Interviewer: The target is a RyR domain-containing protein from Bacteroidales.

Target sequence: MKNIDLSKLMLPLELEELKELMAEEVHDTWAASRISEGWRYGTERNDQFKTHPCLVSYNELPEYEKEYDRRTALNTLRLIMDCGFEIKKIR

Starting minibinder: GLSAISLAEFAEGSPLFARFRNAVVRLEEEGLSHAEIADAIAKIFEEESREEKVRNIRVLIDVLISMDLRHLAGEILEKIIERSQQ

The two are predicted to dock like this:
């Protein structure tokens, strides 16, 4: 049984799908920016040769890497709501 | 809130980007742990209004991603939220 993510701090259920979409978008945007600058996949990060092990699709990331992106997405949503905004899924 | 103008205009070359980058670099050079760095950065946000926090967090995330420290972004956001709730 895998460890339960402690970041399960009260995000409304309907926003769990949004959290995952945001996590994927955070990764994809970073990866696209790196690729446009000449970076490519490599088993280790190497700034001289511009290789990075996370330059793979979001679905190919290890779960622990995805959890970093998910934590960022979760806390971004929480900060927005803490600032007095409301987020609703319309469709 | 998140106005399209404020967030859409943000870029790596902004003075705020450089300020955050330099702060992170200095804290790493001082040998602080990731938890200590996250707490120090969250303290910077404590003095900001709610609107400034929203505007500036995009900068912070971009800085952290550019430094290959995106794993800290969620922890910092969590500490900002914790501090805002007293």
């Amino acid at each position: 049984m895998k460890n339960i993510d402690l970041s399960k701090l009260m995000l409304p259920l309907e926003l769990e799908e949004l959290k995952e979409l945001m996590a994927e978008e955070v990764h994809d945007t970073w990866a696209a920016s790196r690729i446009s600058e000449g970076w490519r996949y490599g088993t280790e990060r190497n700034d001289q040769f511009k290789t990075h092990p996370c330059l793979v699709s979001y679905n190919e990331l290890p779960e622990y890497e995805k959890e970093y992106d998910r934590r960022t997405a979760l806390n971004t949503l929480r900060l927005i709501m803490d600032c007095g905004f409301e987020i609703k899924k319309i469709r | 809130g998140l106005s399209a103008i404020s967030l859409a205009e943000f870029a790596e070359g902004s003075p705020l980007f450089a300020r955050f980058r330099n702060a992170v670099v200095r804290l790493e050079e001082e040998g602080l742990s990731h938890a200590e760095i996250a707490d120090a950065i969250a303290k910077i946000f404590e003095e900001e209004s709610r609107e400034e926090k929203v505007r500036n967090i995009r900068v912070l995330i971009d800085v952290l991603i550019s430094m290959d420290l995106r794993h800290l972004a969620g922890e910092i956001l969590e500490k900002i939220i914790e501090r805002s709730q007293q």

Designer: Every structure and outcome here comes from a prediction model, with nothing measured in a lab.

Interviewer: What do the binder substitutions Arg50→Val, Val54→Trp and Ser66→Trp do?

Designer: The prediction is about level, so the starting design remains the running best. Val50 rests against target Cys83 as arginine did, while Trp54 extends its reach from Cys83 to Leu79 and Ile80. Trp66 only grazes target Arg45. This hydrophobic patch seems to accept extra bulk without clearly rewarding it.

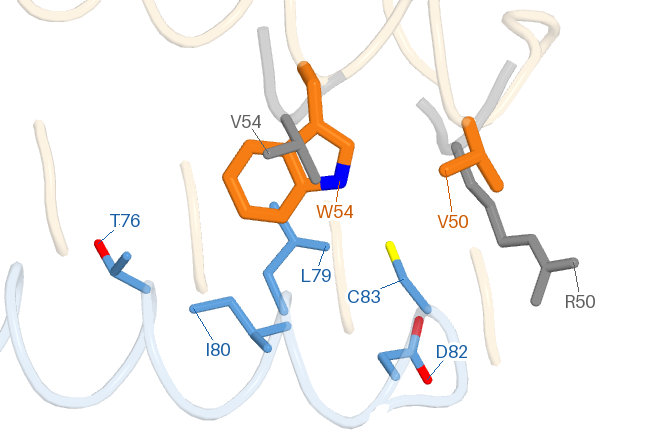
Val54→Trp and Arg50→Val near target Leu79, Ile80 and Cys83, with old side chains gray, new ones orange and target residues blue. The close-ups each come from a single predicted structure, whose polar contacts are dashed; a bond that most other predictions lack is treated as absent in the text.

Interviewer: And Ser66→Thr, Gly74→Ala and Leu77→Tyr?

Designer: The model sees no real difference, and none is kept. Tyr77 adds packing on target Thr72 and Thr76, plus a hydrogen bond to Thr76. But Ala74 trades glycine's backbone hydrogen bonds to target Thr72 and Asn75 for packing on Tyr68 and Arg71, and binder Arg70 loses its salt bridge to Glu65. These changes may cancel.

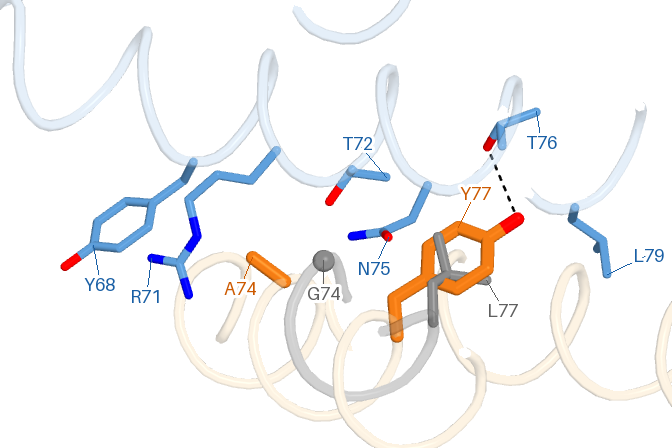
Leu77→Tyr and Gly74→Ala with target Tyr68, Arg71, Thr72, Asn75 and Thr76.

Interviewer: What about Phe10→Leu and Ser66→Arg?

Designer: They come out far ahead in the prediction and give the new running best. On binder helix 4, Ser66 only brushed target Arg34. Arg66 makes a backbone hydrogen bond with it and a salt bridge to Glu37, which suits a long, positive side chain. Binder Lys53, Val54 and Ile65 also gain packing. Position 10 has no steady target contact, so arginine is the likelier cause, though it isn't tested alone.

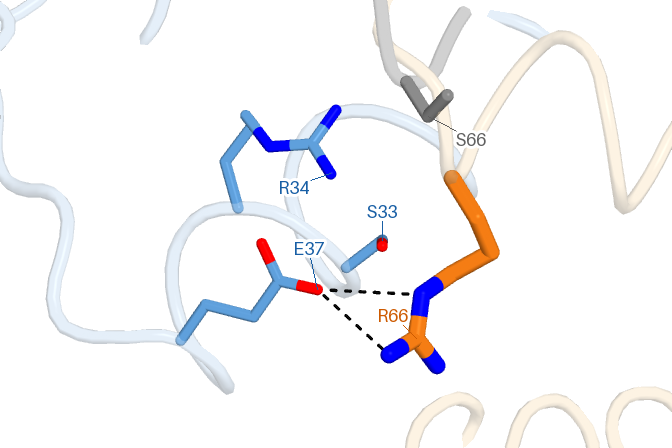
Ser66→Arg beside target Ser33, Arg34 and Glu37.

Interviewer: How do Gly74→Ala, Glu75→Arg and Gln85→Glu fare?

Designer: They bring a large predicted loss and are dropped. The model cannot place the binder confidently. In helix 5, Arg75 would put a positive charge near target Arg71, and Glu85 a negative one near Asp82, so repulsion is plausible. Ala74 was tolerated in different company, so I can't simply blame losing glycine.

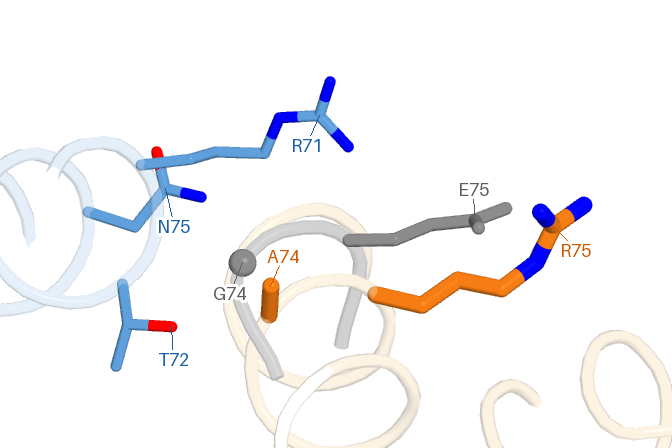
Gly74→Ala and Glu75→Arg with target Arg71, Thr72 and Asn75.

Interviewer: What happens with Asn56→His and Arg66→Ser?

Designer: The modelled interface deteriorates sharply, so the running best stands. Serine gives up the links to target Arg34 and Glu37, and the packing gained by binder Lys53, Val54 and Ile65 disappears. Position 56 has no steady target contact either way. This strengthens the case for Arg66, although His56 could contribute.

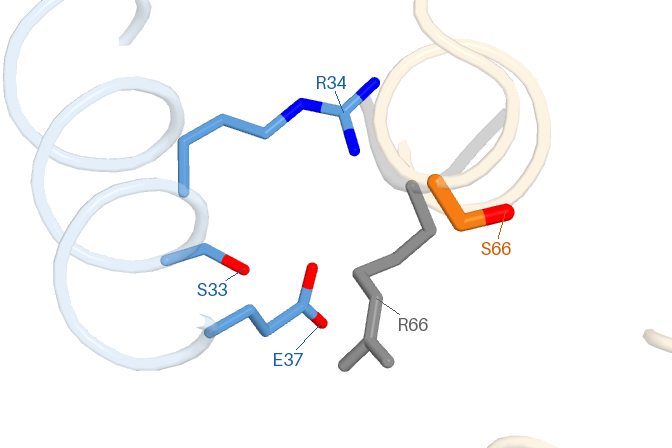
Arg66→Ser near target Ser33, Arg34 and Glu37.

Interviewer: And Phe45→Tyr, Ile65→Phe and Ile80→Trp?

Designer: That variant is predicted to bind much more weakly and is set aside. Ile65 packed on target Thr29 and Trp30. Phenylalanine keeps Trp30 and reaches Val26, but loses Thr29 and a backbone hydrogen bond to Arg34. Trp80 only skims target Leu79, where isoleucine packed, and Tyr45 loses a faint contact there. The larger side chains may fit these surfaces poorly.

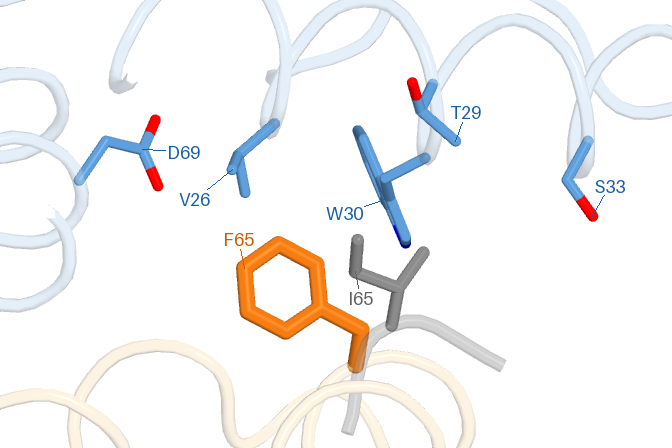
Ile65→Phe among target Val26, Thr29 and Trp30.

Interviewer: What comes of Ser3→Gly, Glu48→Val and Gln85→Arg?

Designer: A clear predicted gain, and all three carry forward. Near the binder's end, Gln85 hardly reached target Asp82. Arg85 forms a salt bridge with it, though it also lies near the positive Arg78, and binder Ser84 loses its hydrogen bond to Asp82. The new charge pair may explain the gain, since loop positions 3 and 48 make no steady target contact.

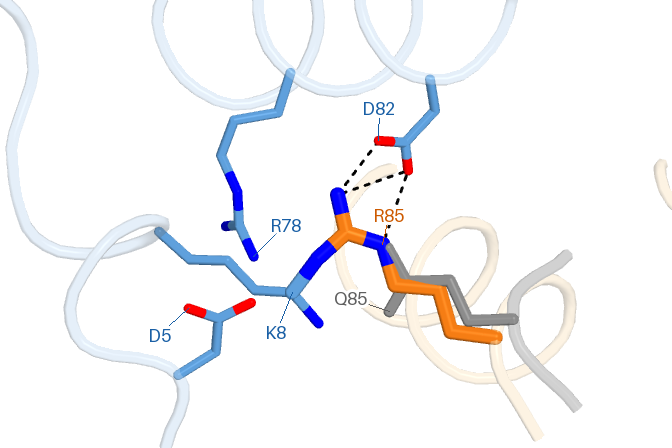
Gln85→Arg with target Arg78 and Asp82.

Interviewer: How about Lys53→Ile, Glu75→Asp and Arg85→Gln?

Designer: They come out behind in the prediction and aren't kept. Gln85 loses the bridge to target Asp82, and Ile53 gives up lysine's packing on Cys83 for a slight touch on Leu79. Asp75 gains a salt bridge to target Arg71, and binder Arg50 one to Asp82, but apparently these don't compensate.

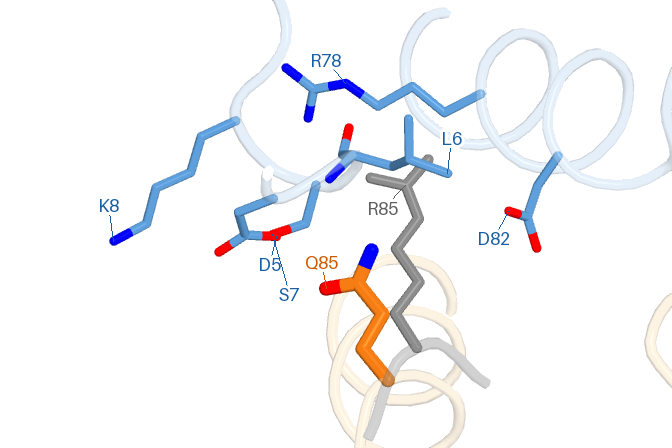
Arg85→Gln near target Arg78 and Asp82.

Interviewer: What do Arg66→Gln, Arg70→Met and Ile81→Ala give?

Designer: The binder is far less likely to bind, by the model, so we keep the running best. No reliable placement emerges. Arg70 lay against target Trp30 and paired with Glu65 and Asp69, and methionine has no charge for that pairing. Alanine is probably too short to replace Ile81 against target Asn75, Arg78 and Leu79. With Arg66 also gone, the blame can't be divided.

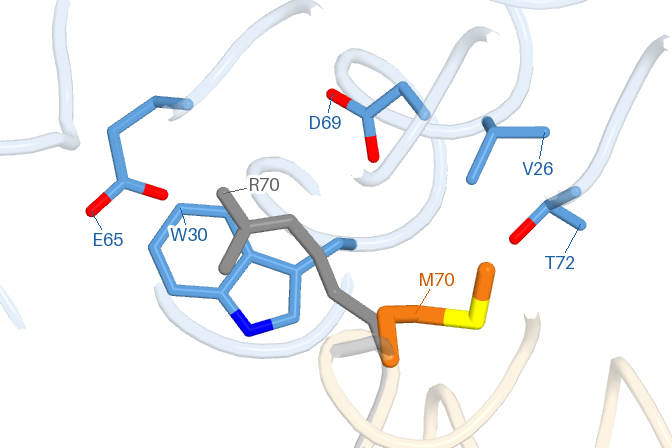
Arg70→Met, laid onto the earlier design's pose, with target Trp30, Glu65 and Asp69.

Interviewer: And Ala18→Arg with Lys53→Leu?

Designer: The pair falls far behind in the prediction and is discarded. Leu53 packs on target Leu79 instead of Cys83, while binder Ile57 and Ile80 lose their hold on Leu79. As with isoleucine, a branched side chain at 53 may disturb its neighbours' packing. Arg18 has no steady target contact, but an indirect effect remains possible.

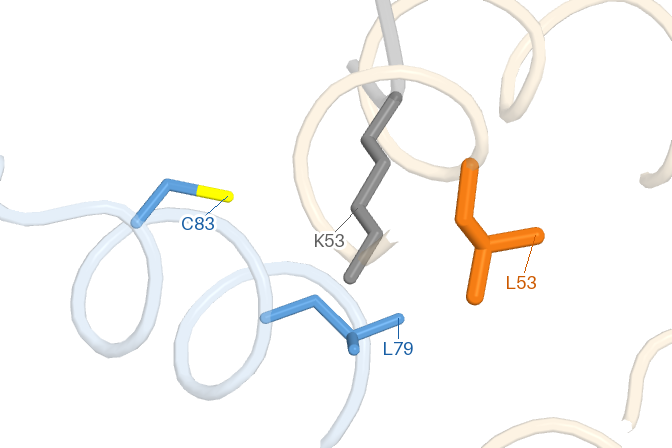
Lys53→Leu beside target Leu79 and Cys83.

Interviewer: What about Gly74→Glu and Glu75→Asp?

Designer: The predicted loss is large, and neither stays. The model finds no convincing arrangement. Gly74 sat close enough for backbone hydrogen bonds to target Thr72 and Asn75, a spot that may take alanine but not a longer, charged side chain. Asp75 appeared earlier in a binder that still docked, so Glu74 is the stronger suspect.

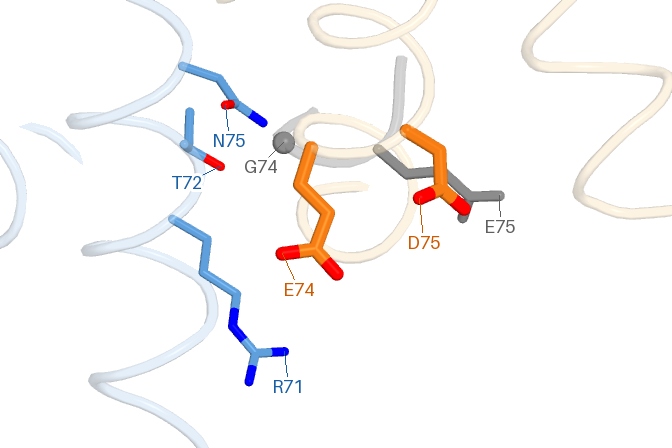
Gly74→Glu and Glu75→Asp with target Arg71, Thr72 and Asn75.

Interviewer: How does the step with Arg66→Pro and Ser84→Glu go?

Designer: Predicted binding is much weaker, and the running best is unchanged. The binder's position becomes uncertain. Proline removes the charge at 66 and may distort the helix where its backbone bonded to target Arg34. Glu84 would also bring an acid near target Asp82. Either could matter.

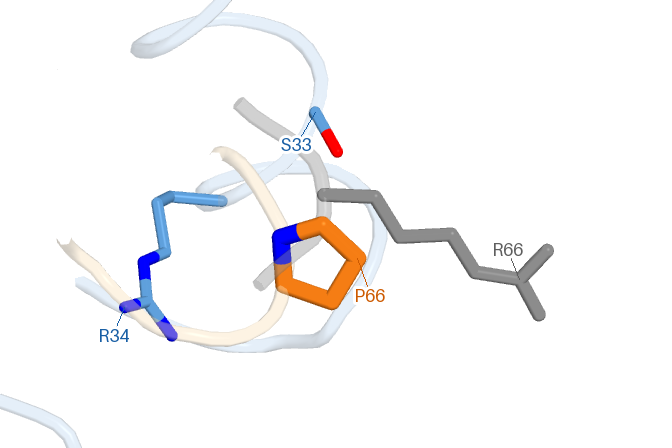
Arg66→Pro near target Ser33 and Arg34.

Interviewer: And Arg66→Asp, Ile80→Leu and Arg85→Glu?

Designer: These too land far behind in the prediction and are dropped. With no trustworthy pose, I can only infer that the charge reversals hurt: Asp66 would be near target Glu37, and Glu85 would face Asp82, arginine's former partner. Leu80 is a milder change to the packing on target Leu79, and its effect can't be separated.

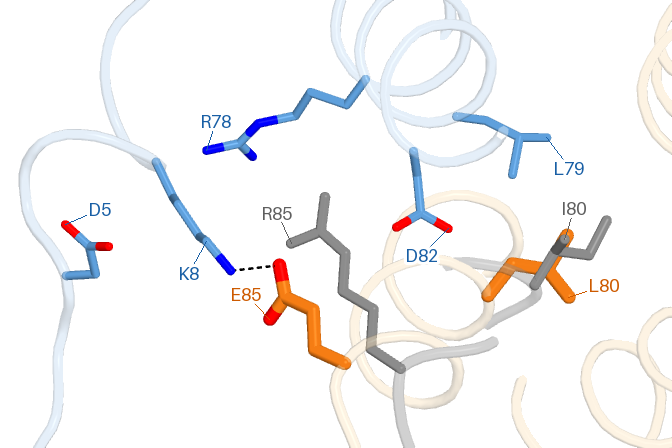
Arg85→Glu and Ile80→Leu with target Arg78, Leu79 and Asp82.

Interviewer: What do Leu2→Ala, Ser49→Pro and Asp62→Gln do?

Designer: The modelled interface improves, making this the running best. Loop positions 2 and 49 have no steady target contact, and Gln62 just brushes target Ser33. Binder Arg50 gains packing on Cys83 and a hydrogen bond to the backbone of Asp82, while Arg66 and Asp68 lose hydrogen bonds to Arg34 and Trp30. Proline might steady the loop before Arg50, but the contacts don't settle the cause.

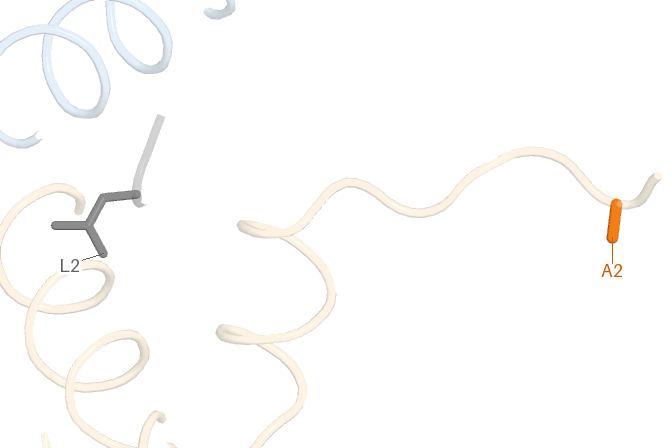
Leu2→Ala, with the old binder laid onto the new pose and no target residue close enough to draw.

Interviewer: What about Arg50→Tyr, Ile65→Ala and Leu77→Phe?

Designer: The model rates binding as far less likely, so none is retained. It offers no dependable pose. Arg50 hydrogen-bonded to the backbone of target Asp82 and Cys83, Ile65 covered Thr29 and Trp30, and Leu77 lay against Asn75 and Thr76. Earlier variants tolerated valine at 50 and tyrosine at 77, so I suspect the packing lost with Ala65, without proof.

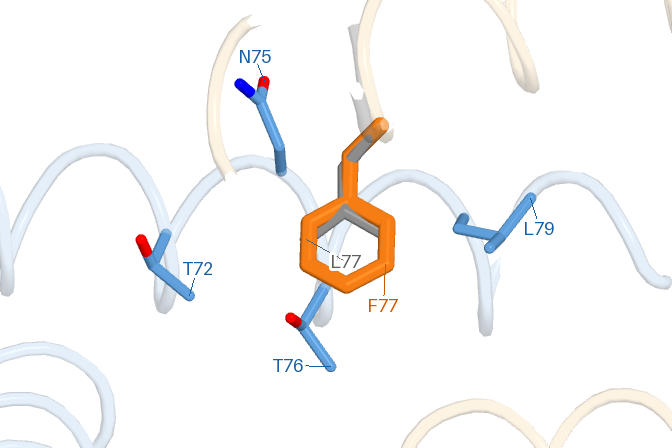
Leu77→Phe with target Thr72, Asn75, Thr76 and Leu79.

Interviewer: And Phe45→Tyr, Leu77→Val and Glu78→Asp?

Designer: They produce a large predicted loss and are left out. The binder shifts: Val77 leaves target Thr76 for Arg78 and Leu79, and Asp78 pairs with target Lys8 and Arg78 instead of Arg71. Tyr45 grazes Cys83, while binder Arg50 and Lys53 lose their packing there. The shorter side chains may fail to hold helix 5 in place.

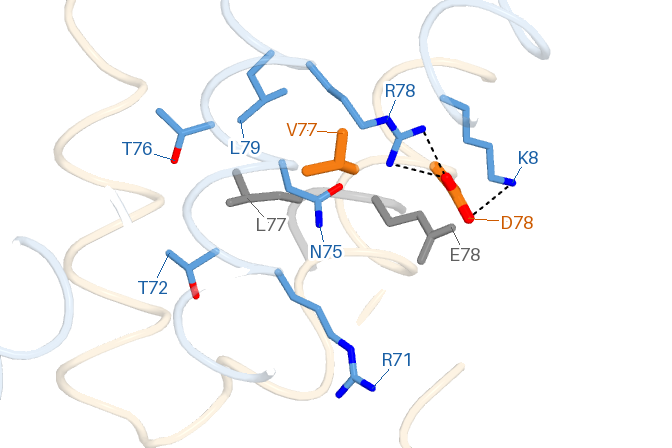
Leu77→Val and Glu78→Asp with target Lys8, Arg71, Thr76, Arg78 and Leu79.

Interviewer: Which design is best overall?

Designer: The one carrying Leu2→Ala, Ser3→Gly, Phe10→Leu, Glu48→Val, Ser49→Pro, Asp62→Gln, Ser66→Arg and Gln85→Arg. It comes out far ahead of the start, with a confidently predicted interface.

Final sequence: GAGAISLAELAEGSPLFARFRNAVVRLEEEGLSHAEIADAIAKIFEEVPREEKVRNIRVLIQVLIRMDLRHLAGEILEKIIERSRQ

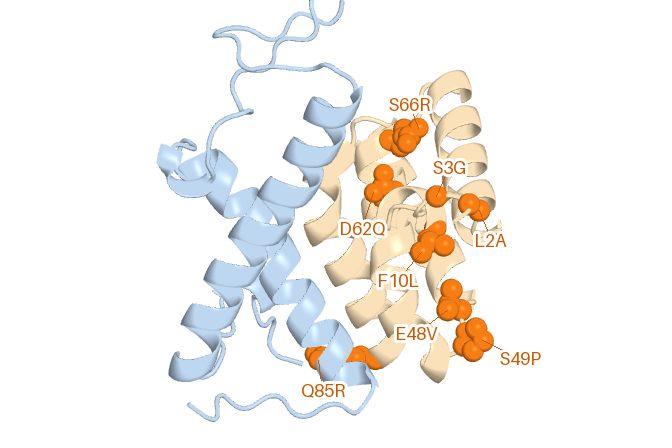
The whole final complex, with the target pale blue, the binder pale orange and side chains that differ from the start as orange spheres.

Interviewer: What does this target want from a binder?

Designer: The predictions favor binder helices 4 and 5 presenting well-placed charges around moderately sized hydrophobic side chains. Arginine at 66 pairs with target Glu37, the best-supported preference, and arginines at 70 and 85 pair with Glu65 and Asp82. Binder Asp68 meets target Arg34 and Arg45, and Glu78 meets Arg71.

For packing, they favor Ile65 on target Thr29 and Trp30, Leu77 on Asn75 and Thr76, and isoleucines at 57, 80 and 81 around Leu79. Binder Arg50, Lys53 and Val54 cover target Cys83. Position 74 should stay small, with glycine allowing backbone hydrogen bonds to target Thr72 and Asn75.

The predictions argue against replacing Arg66, acids at 74, 84 or 85, branched side chains at 53, and shrinking 65, 77 or 81. Extra aromatic bulk brings no net predicted gain. Since the substitutions come in groups, each single-position preference remains an inference.